# Minibinder designs against a post-SET domain protein

The target is a post-SET domain-containing protein from Planctomycetia, possibly one domain of a longer chain.

Target sequence: MTRIYPEHLPVIPDEPAAENFRVIDVDKTRGRGVLVLTAYKAGEVLFRMNGTLTKEMTQFTLQMDELWHLDDPDFAGRVLHSCDPNSRLDPTTRLFTAVKDIEPGDLLTMDYDETEDVLYRPFPCSCGAENCRGYIAGRAVDVSADTEVQLVNMVG

Starting binder, 87 residues: GRVVEIIVRGLDLDAIAEVLRGILTEEEIEAVIEDLRDLAPLVRREDPDPNAELRVRFVRDDERGTVTVYIFFPDGDPFRLVVDLDR

The two are predicted to dock like this:
């Protein structure tokens, strides 16, 4: 199995392997994402995320508790958002699990509002889900009419 | 840079501070200990045994003015964090 994570991160069980996942350029709006190279059934473990613990959010952090975030610019910080995702992170175990069947060629997605109280860079969402919330800012953020003005300026 | 490693039962901040006196100033030790104190709830979540045998490694980078801290658990996943010493 070929490691995705760099040498300064200790090896962990179930870490992502290059045989199963690849970080790719998706498009200019979404930037980079995680391409799944193998099939998974709903309920299967996908990988355990690694990273550097920090009290400061970045574009690539995922929230672990009220104070600490795990900064993973190499892999899990690149997982894109969907309001109807195919994966879920448990911040206690750091495991990503498939929540529906995933086929080779699918992009991996998670719902950022399931883990993030406040998102580092809020964005208008066009994921296409029937339940799409339209704007993603974190589960603790109250979205208002002022947010709609920002959405118009950010679409482009 | 310099590497120091200690084995402690639980996150023993006094034992850690004592070992760090060999490589850090008192001000730098305070910065490391403050971050480790803040981290204590997450350490307990990773291993609920208050006497868990932890291996804690400190790697000083004089050029960057940082200390990288690794915490290795008996059965849990290791932690990595970077402390800015701001010398």
């Amino acid at each position: 199995m070929t490691r995705i994570y760099p040498e300064h991160l200790p090896v962990i069980p179930d870490e992502p392997a290059a045989e199963n996942f690849r970080v790719i350029d998706v498009d200019k709006t979404r930037g980079r994402g995680v391409l799944v190279l193998t099939a998974y059934k709903a309920g299967e473990v996908l990988f355990r995320m690694n990273g550097t613990l920090t009290k400061e959010m970045t574009q690539f952090t995922l929230q672990m508790d009220e104070l600490w975030h795990l900064d993973d610019p190499d892999f899990a910080g690149r997982v894109l958002h969907s309001c109807d995702p195919n994966s879920r992170l448990d911040p206690t175990t750091r495991l990503f699990t498939a929540v529906k069947d995933i086929e080779p060629g699918d992009l991996l997605t998670m719902d950022y509002d399931e883990t993030e109280d406040v998102l580092y860079r809020p964005f208008p969402c066009s994921c296409g889900a029937e339940n799409c919330r339209g704007y993603i800012a974190g589960r603790a953020v109250d979205v208002s009419a002022d947010t709609e003005v920002q959405l118009v300026n950010m679409v482009g | 840079g310099r590497v120091v490693e200690i084995i402690v039962r639980g996150l023993d901040l006094d034992a850690i501070a004592e070992v760090l006196r060999g490589i850090l100033t008192e001000e730098e030790i305070e910065a490391v200990i403050e971050d480790l104190r803040d981290l204590a709830p997450l350490v307990r979540r990773e291993d609920p045994d208050p006497n868990a045998e932890l291996r804690v490694r400190f790697v000083r980078d004089d050029e960057r003015g940082t200390v990288t801290v690794y915490i290795f658990f008996p059965d849990g996943d290791p932690f990595r964090l970077v402390v800015d010493l701001d010398r």

The site combines target strand residues R48, T52, L53 and R94 with loop residues including H8 to P13, K55, M64, L67, W68 and T92. The binder meets it with its second helix and its third and fourth strands. Every structure and binding outcome here is computed, not measured.

Each design mutates the template, meaning the best binder so far, initially the starting sequence.

## 1. Positions 38 and 45

This design changes D to N at position 38 and R to L at position 45, both on the helix. D38 forms a salt bridge with target K55, while R45 hydrogen-bonds to the backbone of target M64 and P91.

Introducing the pair sharply lowers predicted affinity, and no reliable pose emerges. Losing either polar anchor could be responsible.

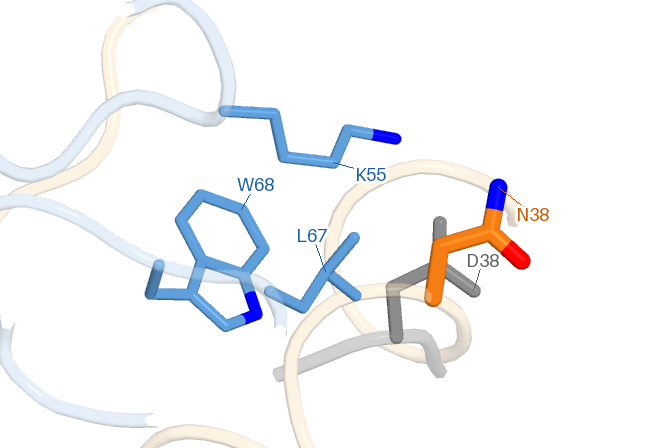
D to N at position 38, overlaid on the template's pose near target K55, L67 and W68, with the old side chain gray, the new orange and target residues blue. The close-ups each come from a single predicted structure, whose polar contacts are dashed; some don't hold up in repeat predictions, and the text doesn't count them.

## 2. Positions 45 and 70

The mutations are R to F at position 45 and Y to V at position 70. Strand residue Y70 rests on target P10 and hydrogen-bonds to the H8 backbone.

On this prediction, binding would be much weaker. The binder's placement is uncertain. Neither replacement side chain can hydrogen-bond, which may matter at one position or both.

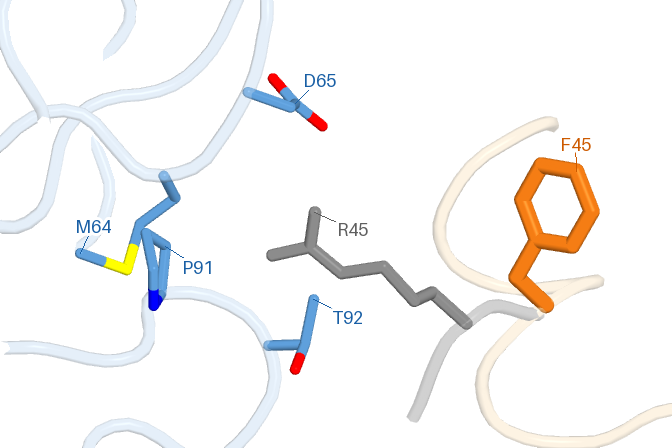
R to F at position 45, near target M64, D65, P91 and T92.

## 3. Positions 80 and 81

The fourth strand takes R to K at position 80 and L to I at position 81. R80 touches target H8 and T52 and pairs backbones with L53; L81 lies against target L53 and W68.

My read is a probable large loss in affinity. K80 retains hydrogen bonds and the backbone pairing, but I81 no longer reaches target W68. Isoleucine's earlier branching may spoil the fit, though the mutations are not separated.

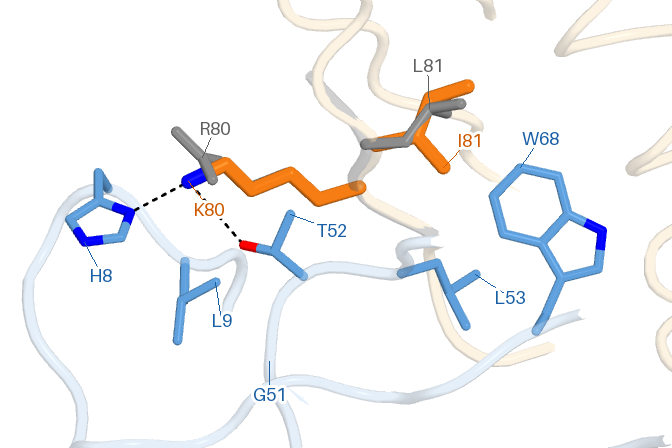
R to K at position 80 and L to I at position 81, near target H8, T52, L53 and W68.

## 4. Positions 45 and 81

Here R to M at position 45 accompanies L to W at position 81, changing residues that contact target M64 and W68, respectively.

For this variant, we'd expect binding far weaker than the template's. M45 touches target T92 but loses the backbone hydrogen bonds. W81 keeps leucine's partners, yet its bulk may shift the sheet, since binder Y70 and R80 lose contacts with target H8.

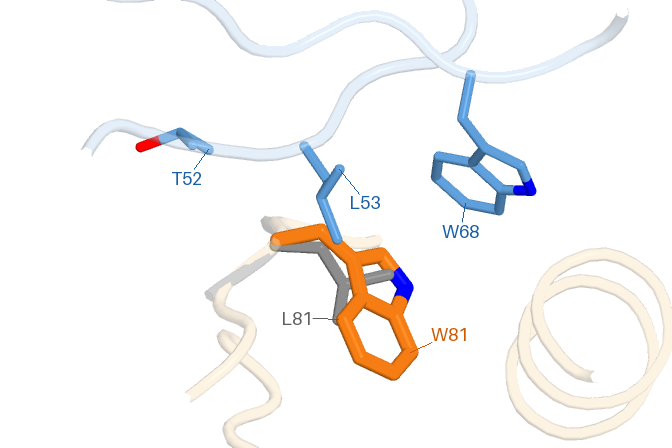
L to W at position 81, near target T52, L53 and W68.

## 5. Position 39

The mutation is L to R at position 39, where the helix leans on target W68.

Introducing it greatly lowers predicted affinity and leaves no dependable pose. A charge is probably costly in this hydrophobic patch, especially with target K55 nearby.

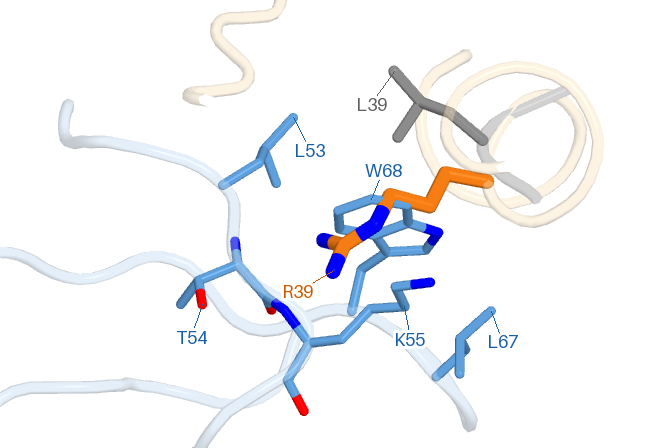
L to R at position 39, overlaid on the template's pose near target L53, K55 and W68.

## 6. Position 38

This design makes D to M at position 38. Besides pairing with target K55, the aspartate nestles against L67 and W68.

On this prediction, the mutation would make binding much weaker. No convincing complex forms, suggesting that hydrophobic bulk cannot replace a polar partner for target K55.

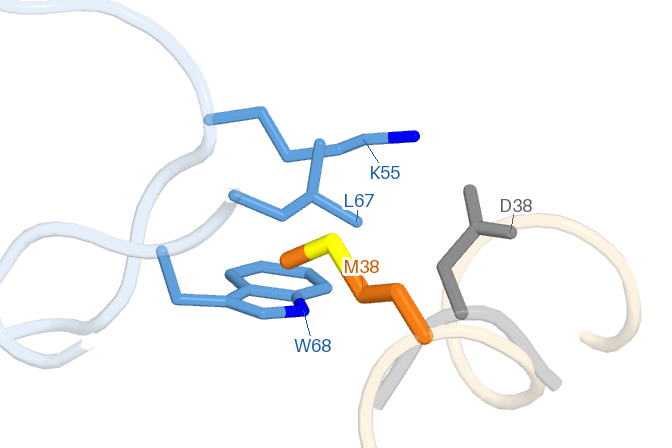
D to M at position 38, overlaid on the template's pose near target K55, L67 and W68.

## 7. Positions 72 and 78

The sheet takes F to Y at position 72 and P to A at position 78. Both old residues touch target P10; P78 also meets I12 and makes a backbone hydrogen bond to R94.

My read is a probable gain in affinity, and this becomes the template. Both replacements still touch target P10, and although A78 loses its other contacts, binder L39 now reaches target L53 and binder L42 reaches M64. Removing proline may relax the strand, but neither mutation can be credited alone.

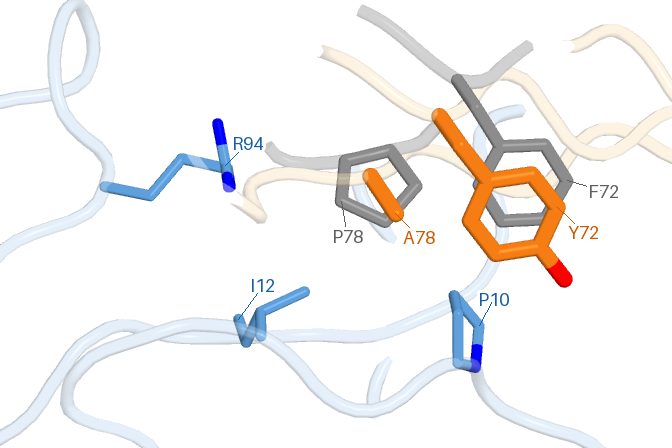
F to Y at position 72 and P to A at position 78, near target P10, I12 and R94.

## 8. Positions 78 and 79

The mutations are A to Q at position 78, beside target P10, and F to I at position 79, against target L53 and R94.

We'd expect this variant to bind far more weakly than the template. Q78 keeps its contact, but I79 loses target R94, and binder Y70 and R80 let go of target H8. The aromatic ring may be needed to span L53 and R94, though glutamine could share the blame.

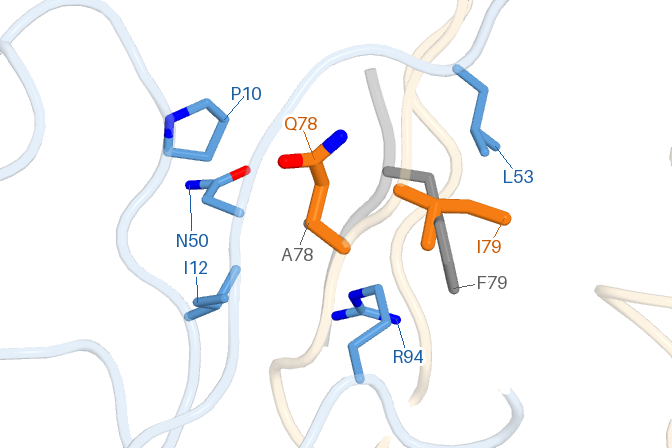
A to Q at position 78 and F to I at position 79, near target P10, L53 and R94.

## 9. Position 77

This design makes D to E at position 77, which forms a salt bridge with target R94.

Introducing it leaves predicted affinity about the same, so the template stands. The longer E77 pairs with both target R48 and R94, but either acid seems adequate here.

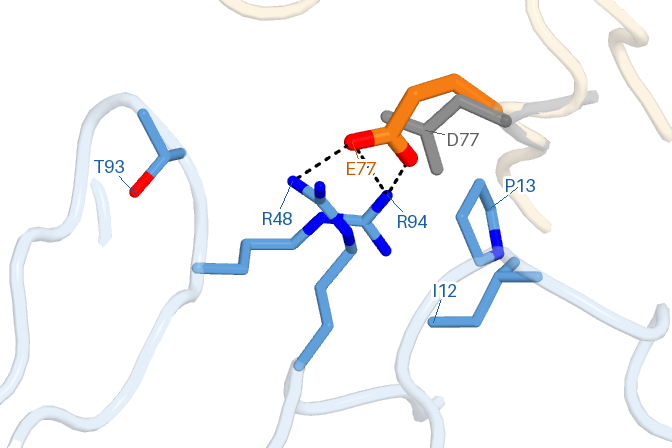
D to E at position 77, near target R48 and R94.

## 10. Positions 78 and 80

A to D at position 78 joins R to T at position 80. A78 touches target P10, and R80 hydrogen-bonds to target H8 and T52.

On this prediction, binding would be weaker. T80 keeps the backbone pairing with target L53 but loses those other bonds. D78 sets a charge against nonpolar target P10, a plausible cost that is not isolated here.

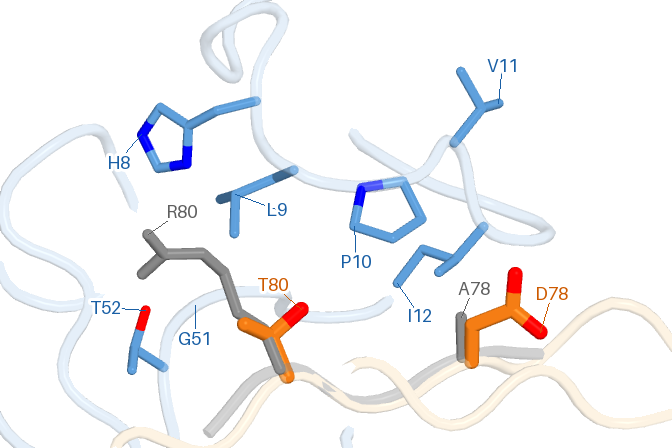
A to D at position 78 and R to T at position 80, near target H8, P10 and T52.

## 11. Positions 35 and 38

The helix takes D to E at position 35 and D to Q at position 38. Both aspartates pair with target K55.

My read is probably no real difference in affinity, and the template stays. E35 keeps a salt bridge and Q38 hydrogen-bonds to target K55, so position 38 apparently can go uncharged, at least beside E35.

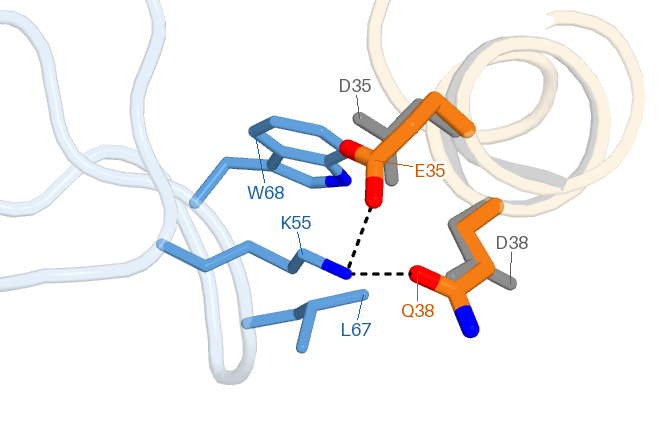
D to E at position 35 and D to Q at position 38, near target K55, L67 and W68.

## 12. Position 70

The mutation is Y to D at position 70, replacing the ring that contacts target H8 and P10.

We'd expect binding on par with the template's, which is retained. D70 still touches target P10 but drops the H8 hydrogen bond, while binder R80 gains one to H8. Tyrosine seems dispensable, pointing toward position 45 as the problem in design 2.

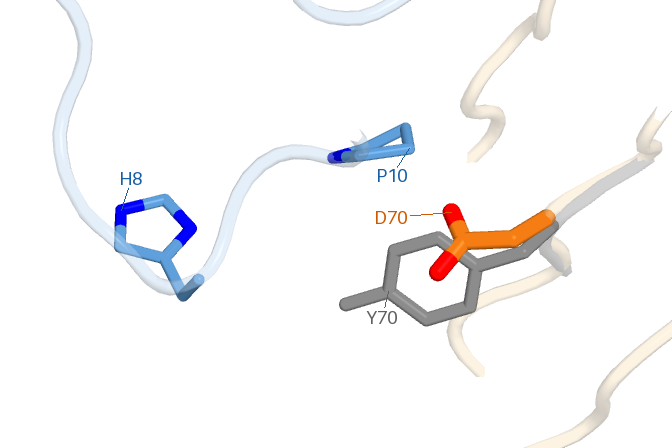
Y to D at position 70, near target H8 and P10.

## 13. Position 46

This design makes E to R at position 46, a helix residue without a persistent target contact.

Introducing it raises predicted affinity, making this the new template. R46 sits near target R48 and R94, where like charges should repel. Binder L42 gains contact with target L53 and binder R80 shifts toward target P10, but the contacts do not clearly explain the gain.

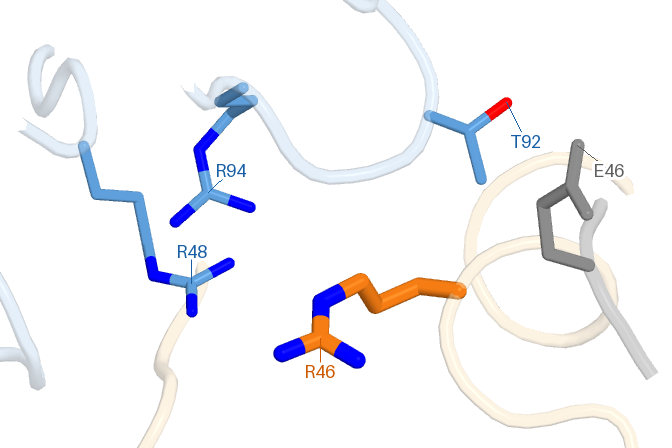
E to R at position 46, with the old binder overlaid on the new pose near target R48, T92 and R94.

## 14. Positions 78 and 80

A to Y at position 78 accompanies R to L at position 80. Both old residues touch target P10, and R80 also bonds to H8, T52 and L53.

On this prediction, binding would be essentially no different, so neither is kept. Y78 adds contact with target I12 and hydrogen bonds to N50 and the P10 backbone. L80 retains only the backbone pairing with target L53. Gains may offset losses, or both may matter little.

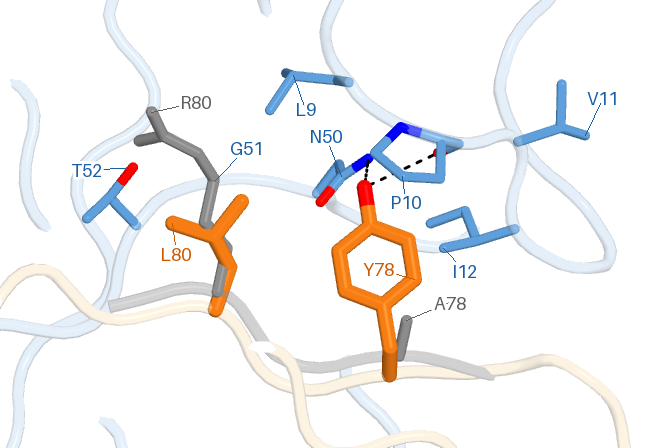
A to Y at position 78 and R to L at position 80, near target P10, I12, N50 and T52.

## 15. Position 51

The mutation is N to D at position 51, in a binder loop with no lasting target contact.

My read is probably no change in affinity, and the template stays. D51 also remains clear of the target, which likely explains the indifference.

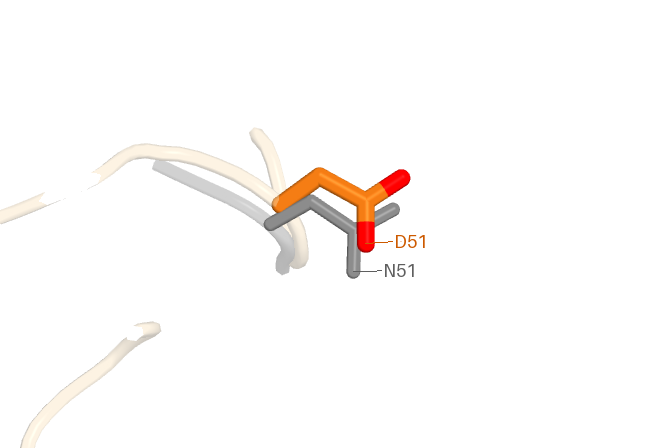
N to D at position 51, with no target residue close enough to draw.

## 16. Positions 51 and 78

This design combines N to D at position 51, away from the interface, with A to Y at position 78, beside target P10.

We'd expect binding level with the template's, so it is not adopted. Y78 again reaches target I12 and N50, while binder Y70 and R80 lose their bonds to the target H8 backbone. With R80 present, tyrosine still brings no evident benefit, perhaps because it trades one set of contacts for another.

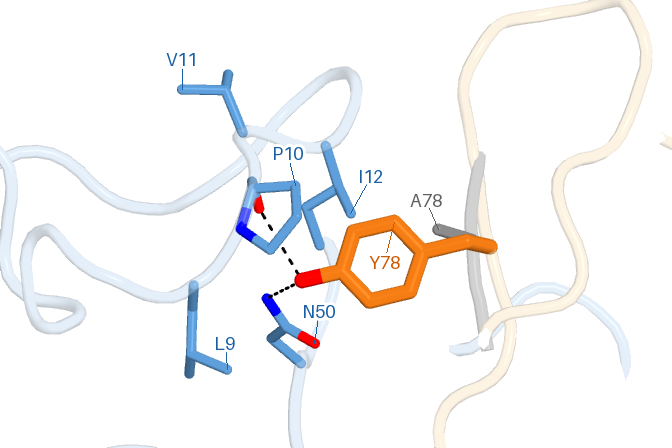
A to Y at position 78, near target P10, I12 and N50.

## The resulting binder

Design 13 is the best overall, predicted to bind far better than the start, with a confidently modelled interface. It carries E to R at position 46, F to Y at position 72 and P to A at position 78.

Final sequence: GRVVEIIVRGLDLDAIAEVLRGILTEEEIEAVIEDLRDLAPLVRRRDPDPNAELRVRFVRDDERGTVTVYIYFPDGDAFRLVVDLDR

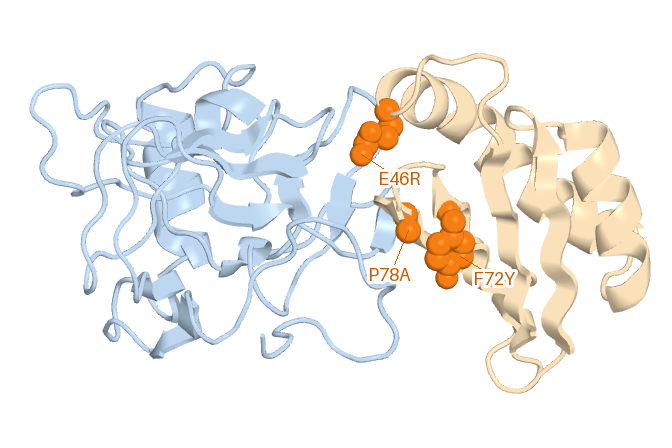
The final complex, with the target pale blue, the binder pale orange and side chains differing from the start as orange spheres.

## What this target wants

The predictions favor a hydrophobic center, with binder L39, L42, F79 and L81 covering target L53 and W68. Avoid arginine at 39. Substitutions at 79 and 81 fare badly, though they are tested only alongside other mutations.

Around that center, they favor an acid at 35 and aspartate or glutamine at 38 facing target K55, plus an acid at 77 for target R48 and R94. Avoid methionine at 38. Keep binder R45 for its hydrogen bond to the target M64 backbone: every paired design placing a hydrophobic residue there scores poorly in the predictions.

Along the sheet, preserve position 80's backbone pairing with target L53, and keep Y72 and A78 together against target P10. Binder positions 51 and 70 appear tolerant, and extra contacts from tyrosine at 78 add no predicted affinity. Arginine is favored over glutamate at 46, despite the target's nearby positive charges.